# Minibinder mutations against Jannaschia aquimarina CqsS

The starting design is a 90-residue minibinder that rests its second and third helices on the CqsS protein of Jannaschia aquimarina, possibly a single domain of it. Structures and outcomes here are all computed predictions, not measurements.

Target sequence: MNYPSETNAAGKEPLQTDQKVQVVVAEDDASSRFILCRMLGRLGCEVVRALDGEHSVRMARMFDAPIVFMDLNMPGTDGYEAVRIIRSEPALAKLRVVAVTGDVSEKAVRSCAEAGFDALLPKPVRIEDLEAELALARH

Starting binder: QKLNSPKAQKFLEKLSKLEKLISDKVNPDGSVEINDNYSEKEFDAIEKEVVEDFWDVIEKDMDYLLDFIEEHPEYKQIFQRIYLKAMKKQ

In silico complex, binder last:
């Protein structure tokens, strides 16, 4: 038996989405996206898809997502610019932004840190690494 | 001139219908009344149509739709619901 909250008047609340955590995945490659989404689904997340860096910002805002996983190898998109926008916006300042990339050179690592990414995950991504990042985003 | 796809326009009209089905009024003291008597059958029928057509609309008009929802935040929760249902079907 469910007890209504004390703030709920005798009417229905606005429509509620699932209580699962919504996370943004910015990845344009369908195979890579499927693998990430499958792993995040196993971790209890609902994935919101973004096709480029600009869309990742808009979707994070739209769903109040706590974390974005952003593939830096996407053509035609500047993930570095997207994270700079995120860091300049007070409403998104605490959003965790995790770079996902096959390029783990020293230059790439420095560029990610300077742009404001919270972490960099090398491809292929492991479910344990996603779980760790999700735990950090919740705190 | 901005693009204004007929499919995107119909999508937004259906979102508006869904929002109006569940909304009630704002009282003079600022409190909100939720519509206790909305037709779940009507809501479910419209929602099914919107979810089934979602990816056809979204792929061509994402920026337009996001612009509209950002300007009309009363549709945000319904859009979120539709999106997540459409993602599960894909």
């Amino acid at each position: 038996m469910n007890y209504p909250s004390e703030t709920n008047a005798a009417g229905k609340e606005p429509l509620q989405t699932d209580q699962k955590v919504q996370v943004v995945v910015a990845e344009d490659d369908a195979s890579s996206r499927f693998i990430l989404c499958r792993m995040l689904g196993r971790l209890g997340c609902e994935v919101v898809r973004a096709l480029d860096g600009e869309h990742s910002v808009r979707m994070a805002r739209m769903f109040d997502a706590p974390i974005v996983f952003m593939d830096l190898n996407m053509p035609g998109t500047d993930g570095y610019e997207a994270v700079r926008i995120i860091r300049s916006e007070p409403a998104l300042a605490k959003l965790r932004v995790v770079a996902v990339t096959g390029d783990v050179s020293e230059k790439a690592v420095r560029s990610c840190a300077e742009a404001g990414f919270d972490a960099l995950l090398p491809k292929p991504v492991r479910i344990e690494d996603l779980e760790a990042e999700l735990a950090l985003a919740r705190h | 001139q901005k693009l204004n796809s007929p499919k995107a326009q119909k999508f937004l009209e259906k979102l508006s219908k869904l929002e109006k089905l569940i909304s009630d009024k704002v009282n003079p003291d600022g409190s909100v009344e939720i519509n206790d008597n909305y037709s779940e059958k009507e809501f479910d029928a419209i929602e099914k149509e919107v979810v089934e057509d979602f990816w056809d609309v979204i792929e061509k008009d994402m920026d337009y739709l996001l612009d509209f929802i950002e300007e009309h935040p009363e549709y945000k929760q319904i859009f979120q619901r539709i999106y997540l249902k459409a993602m599960k079907k894909q």

The binder's Leu66, Ile69, Phe79, Tyr83 and Leu84 cover a hydrophobic patch around target Met59, Met62 and Phe63. Beside it, binder Asp63, Asp67 and Glu70 form salt bridges with target Arg58. This design serves as the current lead until a variant outperforms it.

## I22W, D36I, E70L

Binder Ile22 touches target Leu15, Asp36 grazes target Lys12, and Glu70 pairs with target Arg58 and Arg61. Per the model, these mutations probably lower affinity, and they are dropped. The pose shifts, Trp22 and Ile36 find no steady partner, and Leu70 lies against target Arg61 and Met62. Losing the acid may contribute, though its effect is not isolated.

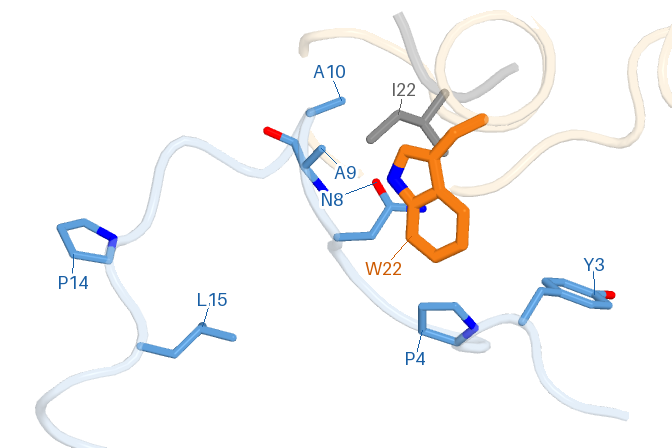
I22W near target Tyr3, Pro14 and Leu15, with the old side chain gray, the new one orange and the target blue. Only one of the repeated predictions is pictured each time, with dashes for its possible hydrogen bonds; a bond that most other predictions lack is treated as absent in the text.

## N35W, R81W, K88N

Binder Asn35 has no steady contact, Arg81 leans on target Leu15, and Lys88 pairs with target Glu46. The predicted outcome is a large loss of binding, so the lead stands. Trp81 keeps the Leu15 contact, while Trp35 and Asn88 engage nothing. The binder moves and loses its salt bridges to target Glu46 and Asp64, a plausible cost.

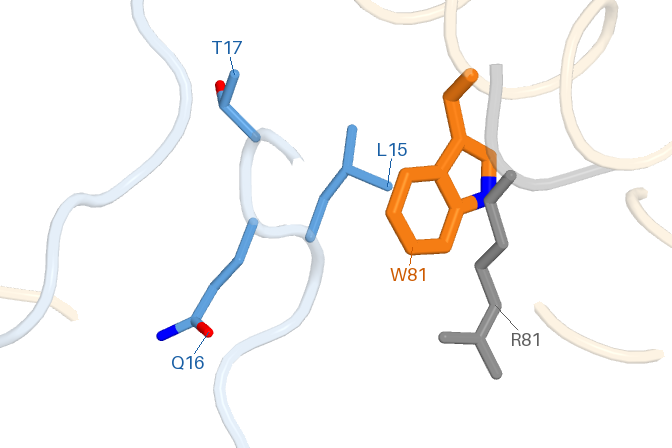
R81W beside target Leu15, Gln16 and Thr17.

## Q80R

Binder Gln80 hydrogen-bonds to the backbone of target Met62 and rests on target Phe63. With Q80R, the complex is predicted to form more readily, and this variant becomes the current lead. Arginine keeps both interactions and adds salt bridges to target Asp18 and Asp64. Its long stem and charged tip appear to suit a hydrophobic patch edged with acids.

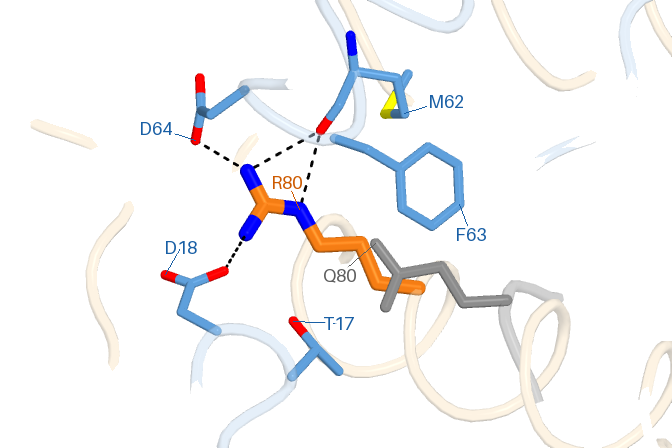
Q80R among target Asp18, Met62, Phe63 and Asp64.

## K2V, D36L, L84I

Binder Lys2 and Asp36 have no steady contacts, while Leu84 sits against target Gln22, Glu46 and Phe63. Against the current lead, modelled binding is far worse, and the set is discarded. In the shifted pose, Ile84 misses target Gln22 and binder Arg80 loses target Asp18. Isoleucine's branching near the backbone may fit this helix poorly, but the other mutations could share the blame.

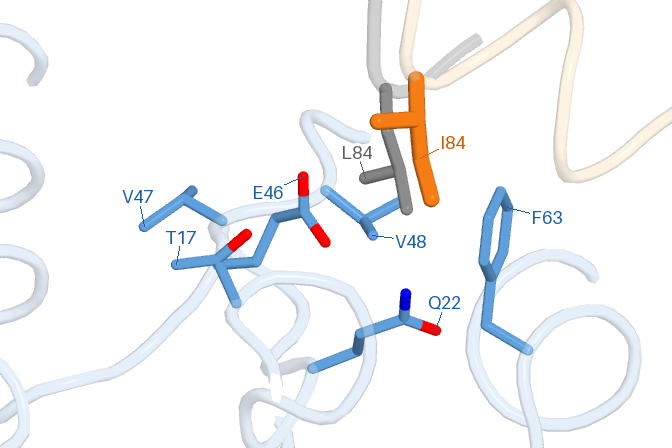
L84I near target Gln22, Glu46 and Phe63.

## D67E, Q77N, R81I, M87Q

Binder Asp67 pairs with target Arg58, Gln77 brushes target Leu15 and Thr17, Arg81 contacts target Pro14 and Leu15, and Met87 lies on target Arg49. Predicted binding holds, leaving the lead unchanged. Gln87 gains hydrogen bonds to the backbone of target Val47 and Arg49, but binder Glu67 and Glu70 both lose target Arg58. Gains and losses may cancel.

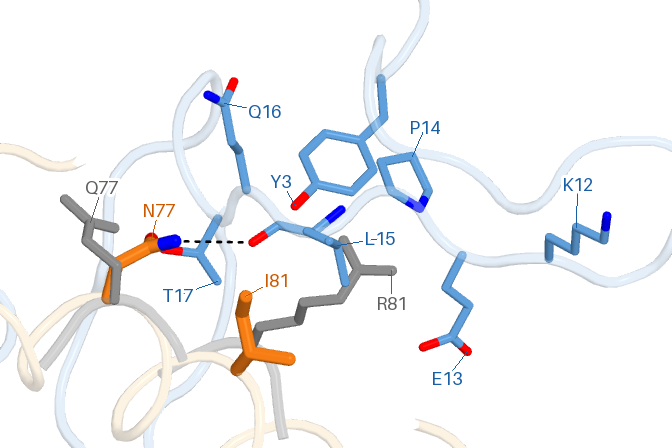
R81I and Q77N beside target Pro14, Leu15 and Thr17.

## E40F, E70N, R80N

Binder Glu40 has no steady partner, Glu70 pairs with target Arg58, and Arg80 engages target Asp18, Met62, Phe63 and Asp64. This combination seems to hurt predicted binding badly and is dropped. No reliable pose emerges, so new contacts cannot be read. Removing charged partners on both sides of the patch is a possible cause.

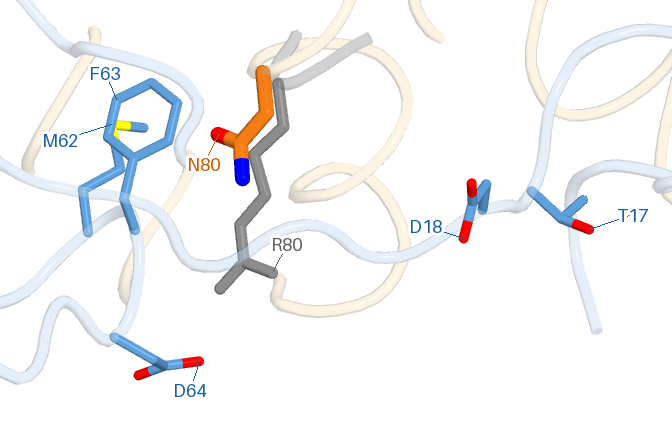
R80N with target Asp18, Met62, Phe63 and Asp64.

## L66V, I69K, Y83W, K85I

Binder Leu66 covers target Arg58 and Met59, Ile69 meets target Met62, and Lys85 skims target Glu13. Binder Tyr83 nestles against target Val48, Met59 and Phe63 and hydrogen-bonds to the backbone of target Arg49. Per the model, affinity probably falls sharply, and the lead stays. The binder cannot be placed with confidence. A smaller side chain, a new charge and a bulkier ring together may spoil the hydrophobic fit.

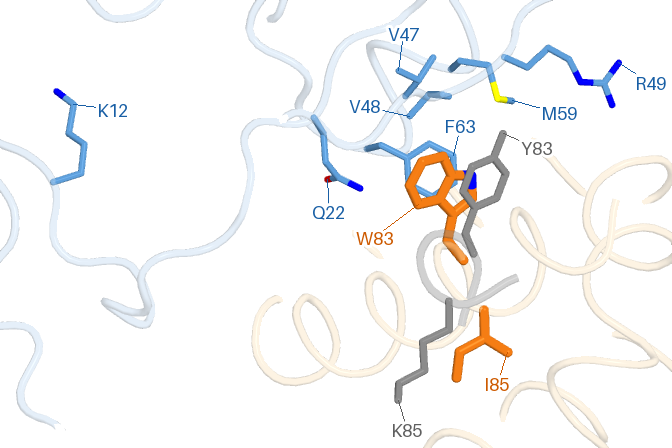
Y83W and K85I with target Val48, Arg49, Met59 and Phe63.

## I22M, I34Y, N35M, D44Q

Binder Ile22 touches target Leu15, Ile34 and Asp44 graze target Leu15 and Lys12 respectively, and Asn35 has no steady contact. The computed outcome is no real change in binding, so nothing carries forward. Met22 retains target Leu15 and Tyr34 reaches target Lys12. As the pose shifts, binder Arg80 loses target Asp18, suggesting that this bridge is dispensable.

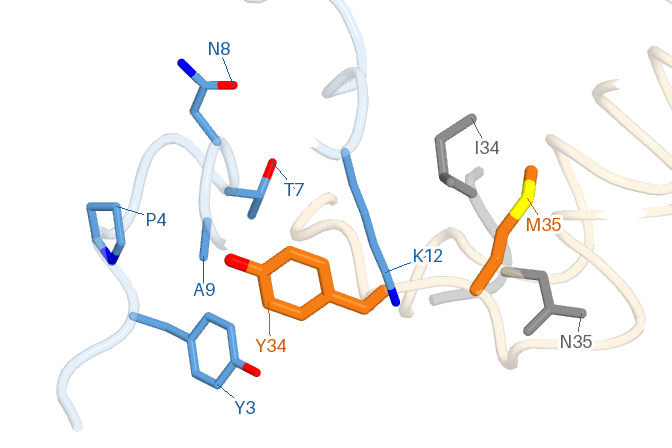
I34Y and N35M near target Tyr3 and Lys12, with the old binder laid onto the new pose.

## W55L, M62R, D63Y

Binder Trp55 lies on target Arg49, Met62 touches target His55, and Asp63 pairs with target Arg58. With these mutations, the complex is expected to form more readily, and they join the current lead. Leu55 makes no steady contact, but Arg62 lies along target Leu51 and His55 and pairs with target Asp52. Tyr63 covers target Glu54, His55 and Arg58, hydrogen-bonding to Asp52 and the His55 backbone. This broader coverage probably outweighs the lost contacts, though no single mutation can be credited.

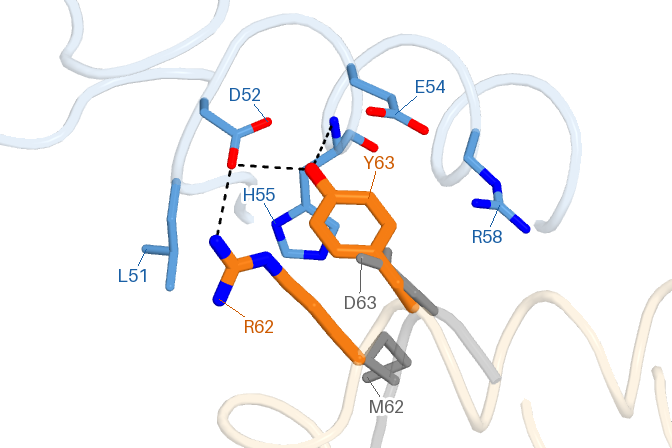
D63Y and M62R against target Leu51, Asp52, His55 and Arg58.

## Q77L

Binder Gln77 only brushes target Gln16. Compared with the current lead, Q77L is modelled as equivalent and is not kept. Leucine finds no steady partner, as might be expected at the fringe of the interface.

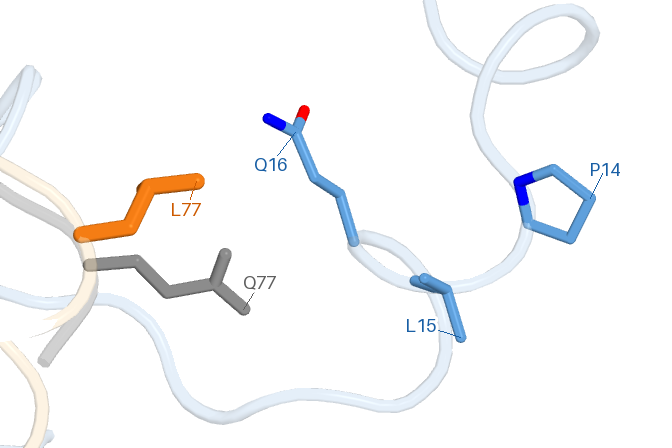
Q77L near target Pro14, Leu15 and Gln16.

## F43V, Y63W, L84Y

Binder Phe43 touches target Leu15, Tyr63 spans target Asp52, Glu54, His55 and Arg58, and Leu84 meets target Gln22, Glu46 and Phe63. Predicted binding worsens, so the lead stands. Val43 loses contact, while Tyr84 also reaches target Val48. Trp63 still packs but lacks tyrosine's hydrogen bonds, and binder Arg62 loses target Leu51 and Asp52 as the pose shifts. Disrupting this polar network may explain the decline.

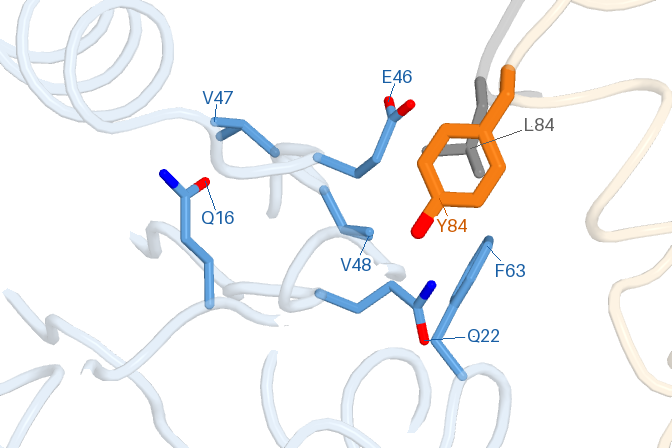
L84Y among target Gln22, Glu46, Val48 and Phe63.

## N4K, E19R, F54I, Y75L

None of binder Asn4, Glu19, Phe54 or Tyr75 touches the target steadily. The set seems to help predicted binding and becomes the current lead. The replacements make no steady contacts either, so direct interactions do not explain the gain. The pose shifts, and target Tyr3 lies against several unmutated binder residues. An indirect effect through the binder's own packing or charge is possible.

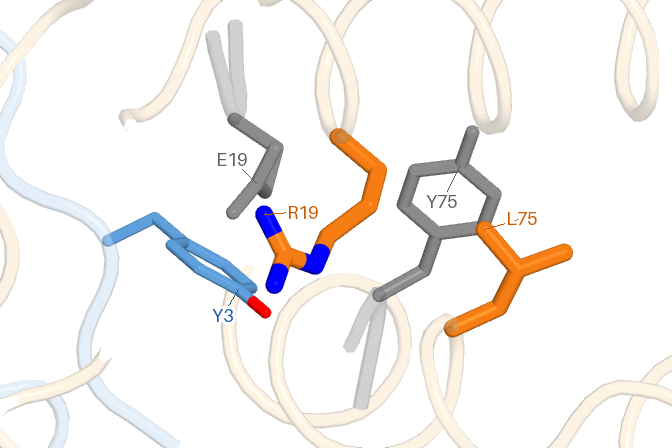
E19R and Y75L with target Tyr3.

## I78V

Binder Ile78 rests against target Tyr3. Per the model, I78V probably leaves affinity unaltered, and isoleucine stays. Valine keeps the contact and adds a hydrogen bond through its backbone in a shifted pose, so the missing methyl group appears unimportant.

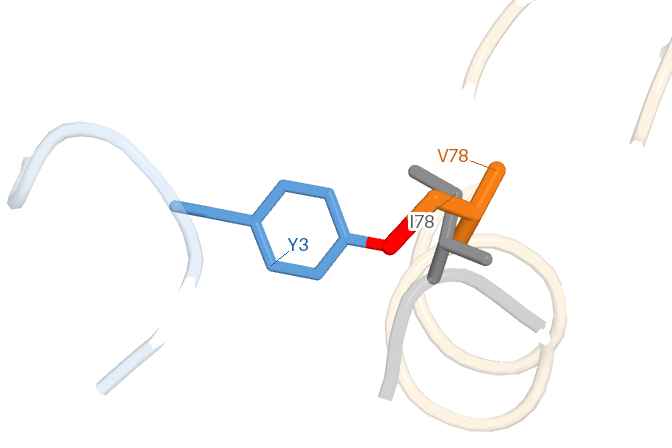
I78V beside target Tyr3.

## R62E, D67S, K76I

Binder Arg62 engages target Leu51, Asp52 and His55, Asp67 pairs with target Arg58, and Lys76 lies on target Met62. The predicted outcome is a large loss of binding, and the set is discarded. Glu62 puts a negative charge beside target Asp52, Ser67 only hydrogen-bonds to Arg58, and Ile76 scarcely reaches Met62. The pose shifts, pulling binder Tyr63 off target His55 and Arg80 off target Asp64. Charge repulsion is a likely contributor.

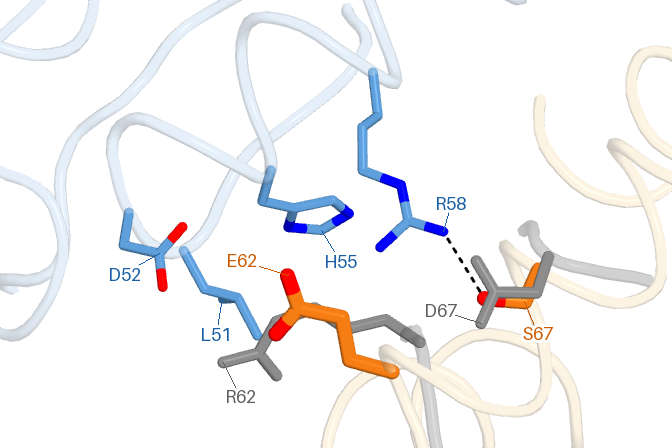
R62E and D67S near target Asp52, His55 and Arg58.

## L84M

Binder Leu84 contacts target Gln22, Glu46 and Phe63. With L84M, the complex is predicted to form about as readily, and leucine stays. Methionine keeps Glu46 and Phe63 but misses Gln22, so that contact seems optional, and its loss is unlikely to explain the earlier L84I variant alone.

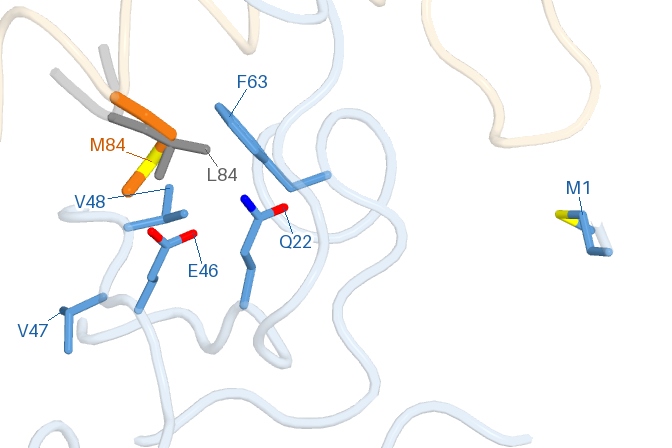
L84M near target Gln22, Glu46 and Phe63.

## K76R

Binder Lys76 lies on target Met62. Against the current lead, K76R is computed to be equivalent and is not adopted. Arginine adds hydrogen bonds to the backbone of target Arg61 and Met62 and a salt bridge to target Asp64. These may be offset as the pose shifts and binder Arg81 leaves target Tyr3.

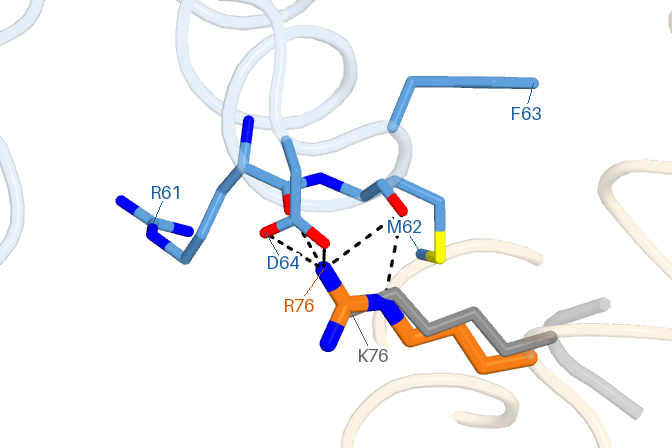
K76R with target Arg61, Met62 and Asp64.

## N27L

Binder Asn27 sits in a loop with no steady target contact. Modelled binding holds, and the lead is unchanged. Leucine also stays clear of the target, which probably explains the lack of effect.

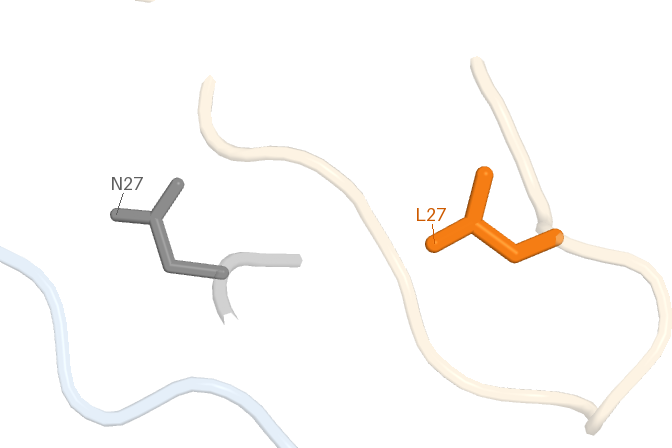
N27L, with the old binder laid onto the new pose and no target residue close enough to draw.

## E40G, Q77F, Q90L

Binder Glu40 touches target Glu6 and hydrogen-bonds to the backbone of target Thr7, Gln77 meets target Tyr3, and Gln90 grazes target Arg49. These mutations seem not to matter for predicted binding and are left out. Gly40 gives up those contacts, Phe77 settles on target Leu15 and Gln16, and Leu90 still grazes Arg49. The target's N-terminal loop appears to offer interchangeable contacts.

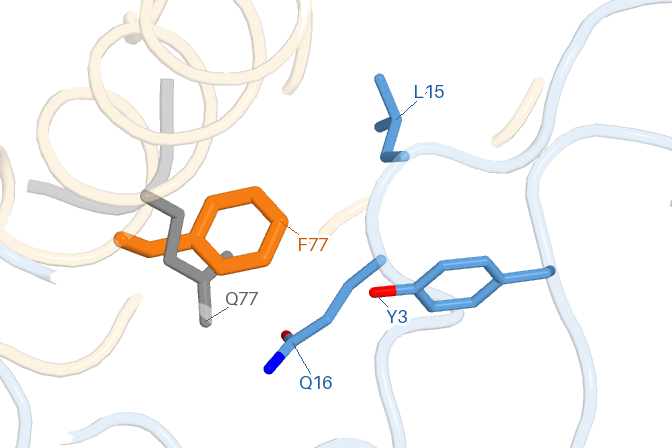
Q77F near target Tyr3, Leu15 and Gln16.

## The resulting design

The best design carries N4K, E19R, F54I, W55L, M62R, D63Y, Y75L and Q80R. It is predicted to bind far better than the start, with a confidently modelled interface.

Final binder: QKLKSPKAQKFLEKLSKLRKLISDKVNPDGSVEINDNYSEKEFDAIEKEVVEDILDVIEKDRYYLLDFIEEHPELKQIFRRIYLKAMKKQ

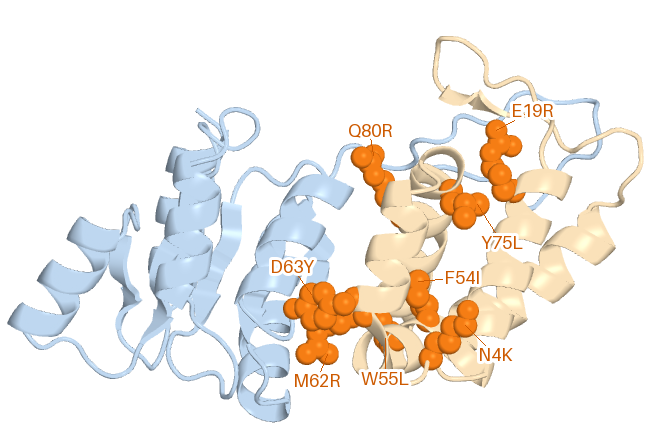
The final complex, with the target pale blue, the binder pale orange and side chains that differ from the start as orange spheres.

## What this target wants

The predictions favor hydrophobic cover from binder Leu66, Ile69, Phe79, Tyr83 and Leu84 around target Met59, Met62 and Phe63, with methionine tolerated at 84. Around that patch they favor complementary charges: binder Arg80 for target Asp64, Arg62 for target Asp52, Lys88 for target Glu46, and acids at 67 and 70 for target Arg58. Binder Tyr63 supplies both a ring and a hydrogen-bonding hydroxyl near target Asp52 and His55. Only Q80R improves predicted binding as an isolated mutation, and the other preferences rest on contacts and combined changes.

The predictions argue against an acid at binder position 62, stripping several salt bridges together, or reshaping the hydrophobic center all at once. Swapping contacts along the target's N-terminal loop brings little predicted benefit, while binder positions away from the interface can still matter.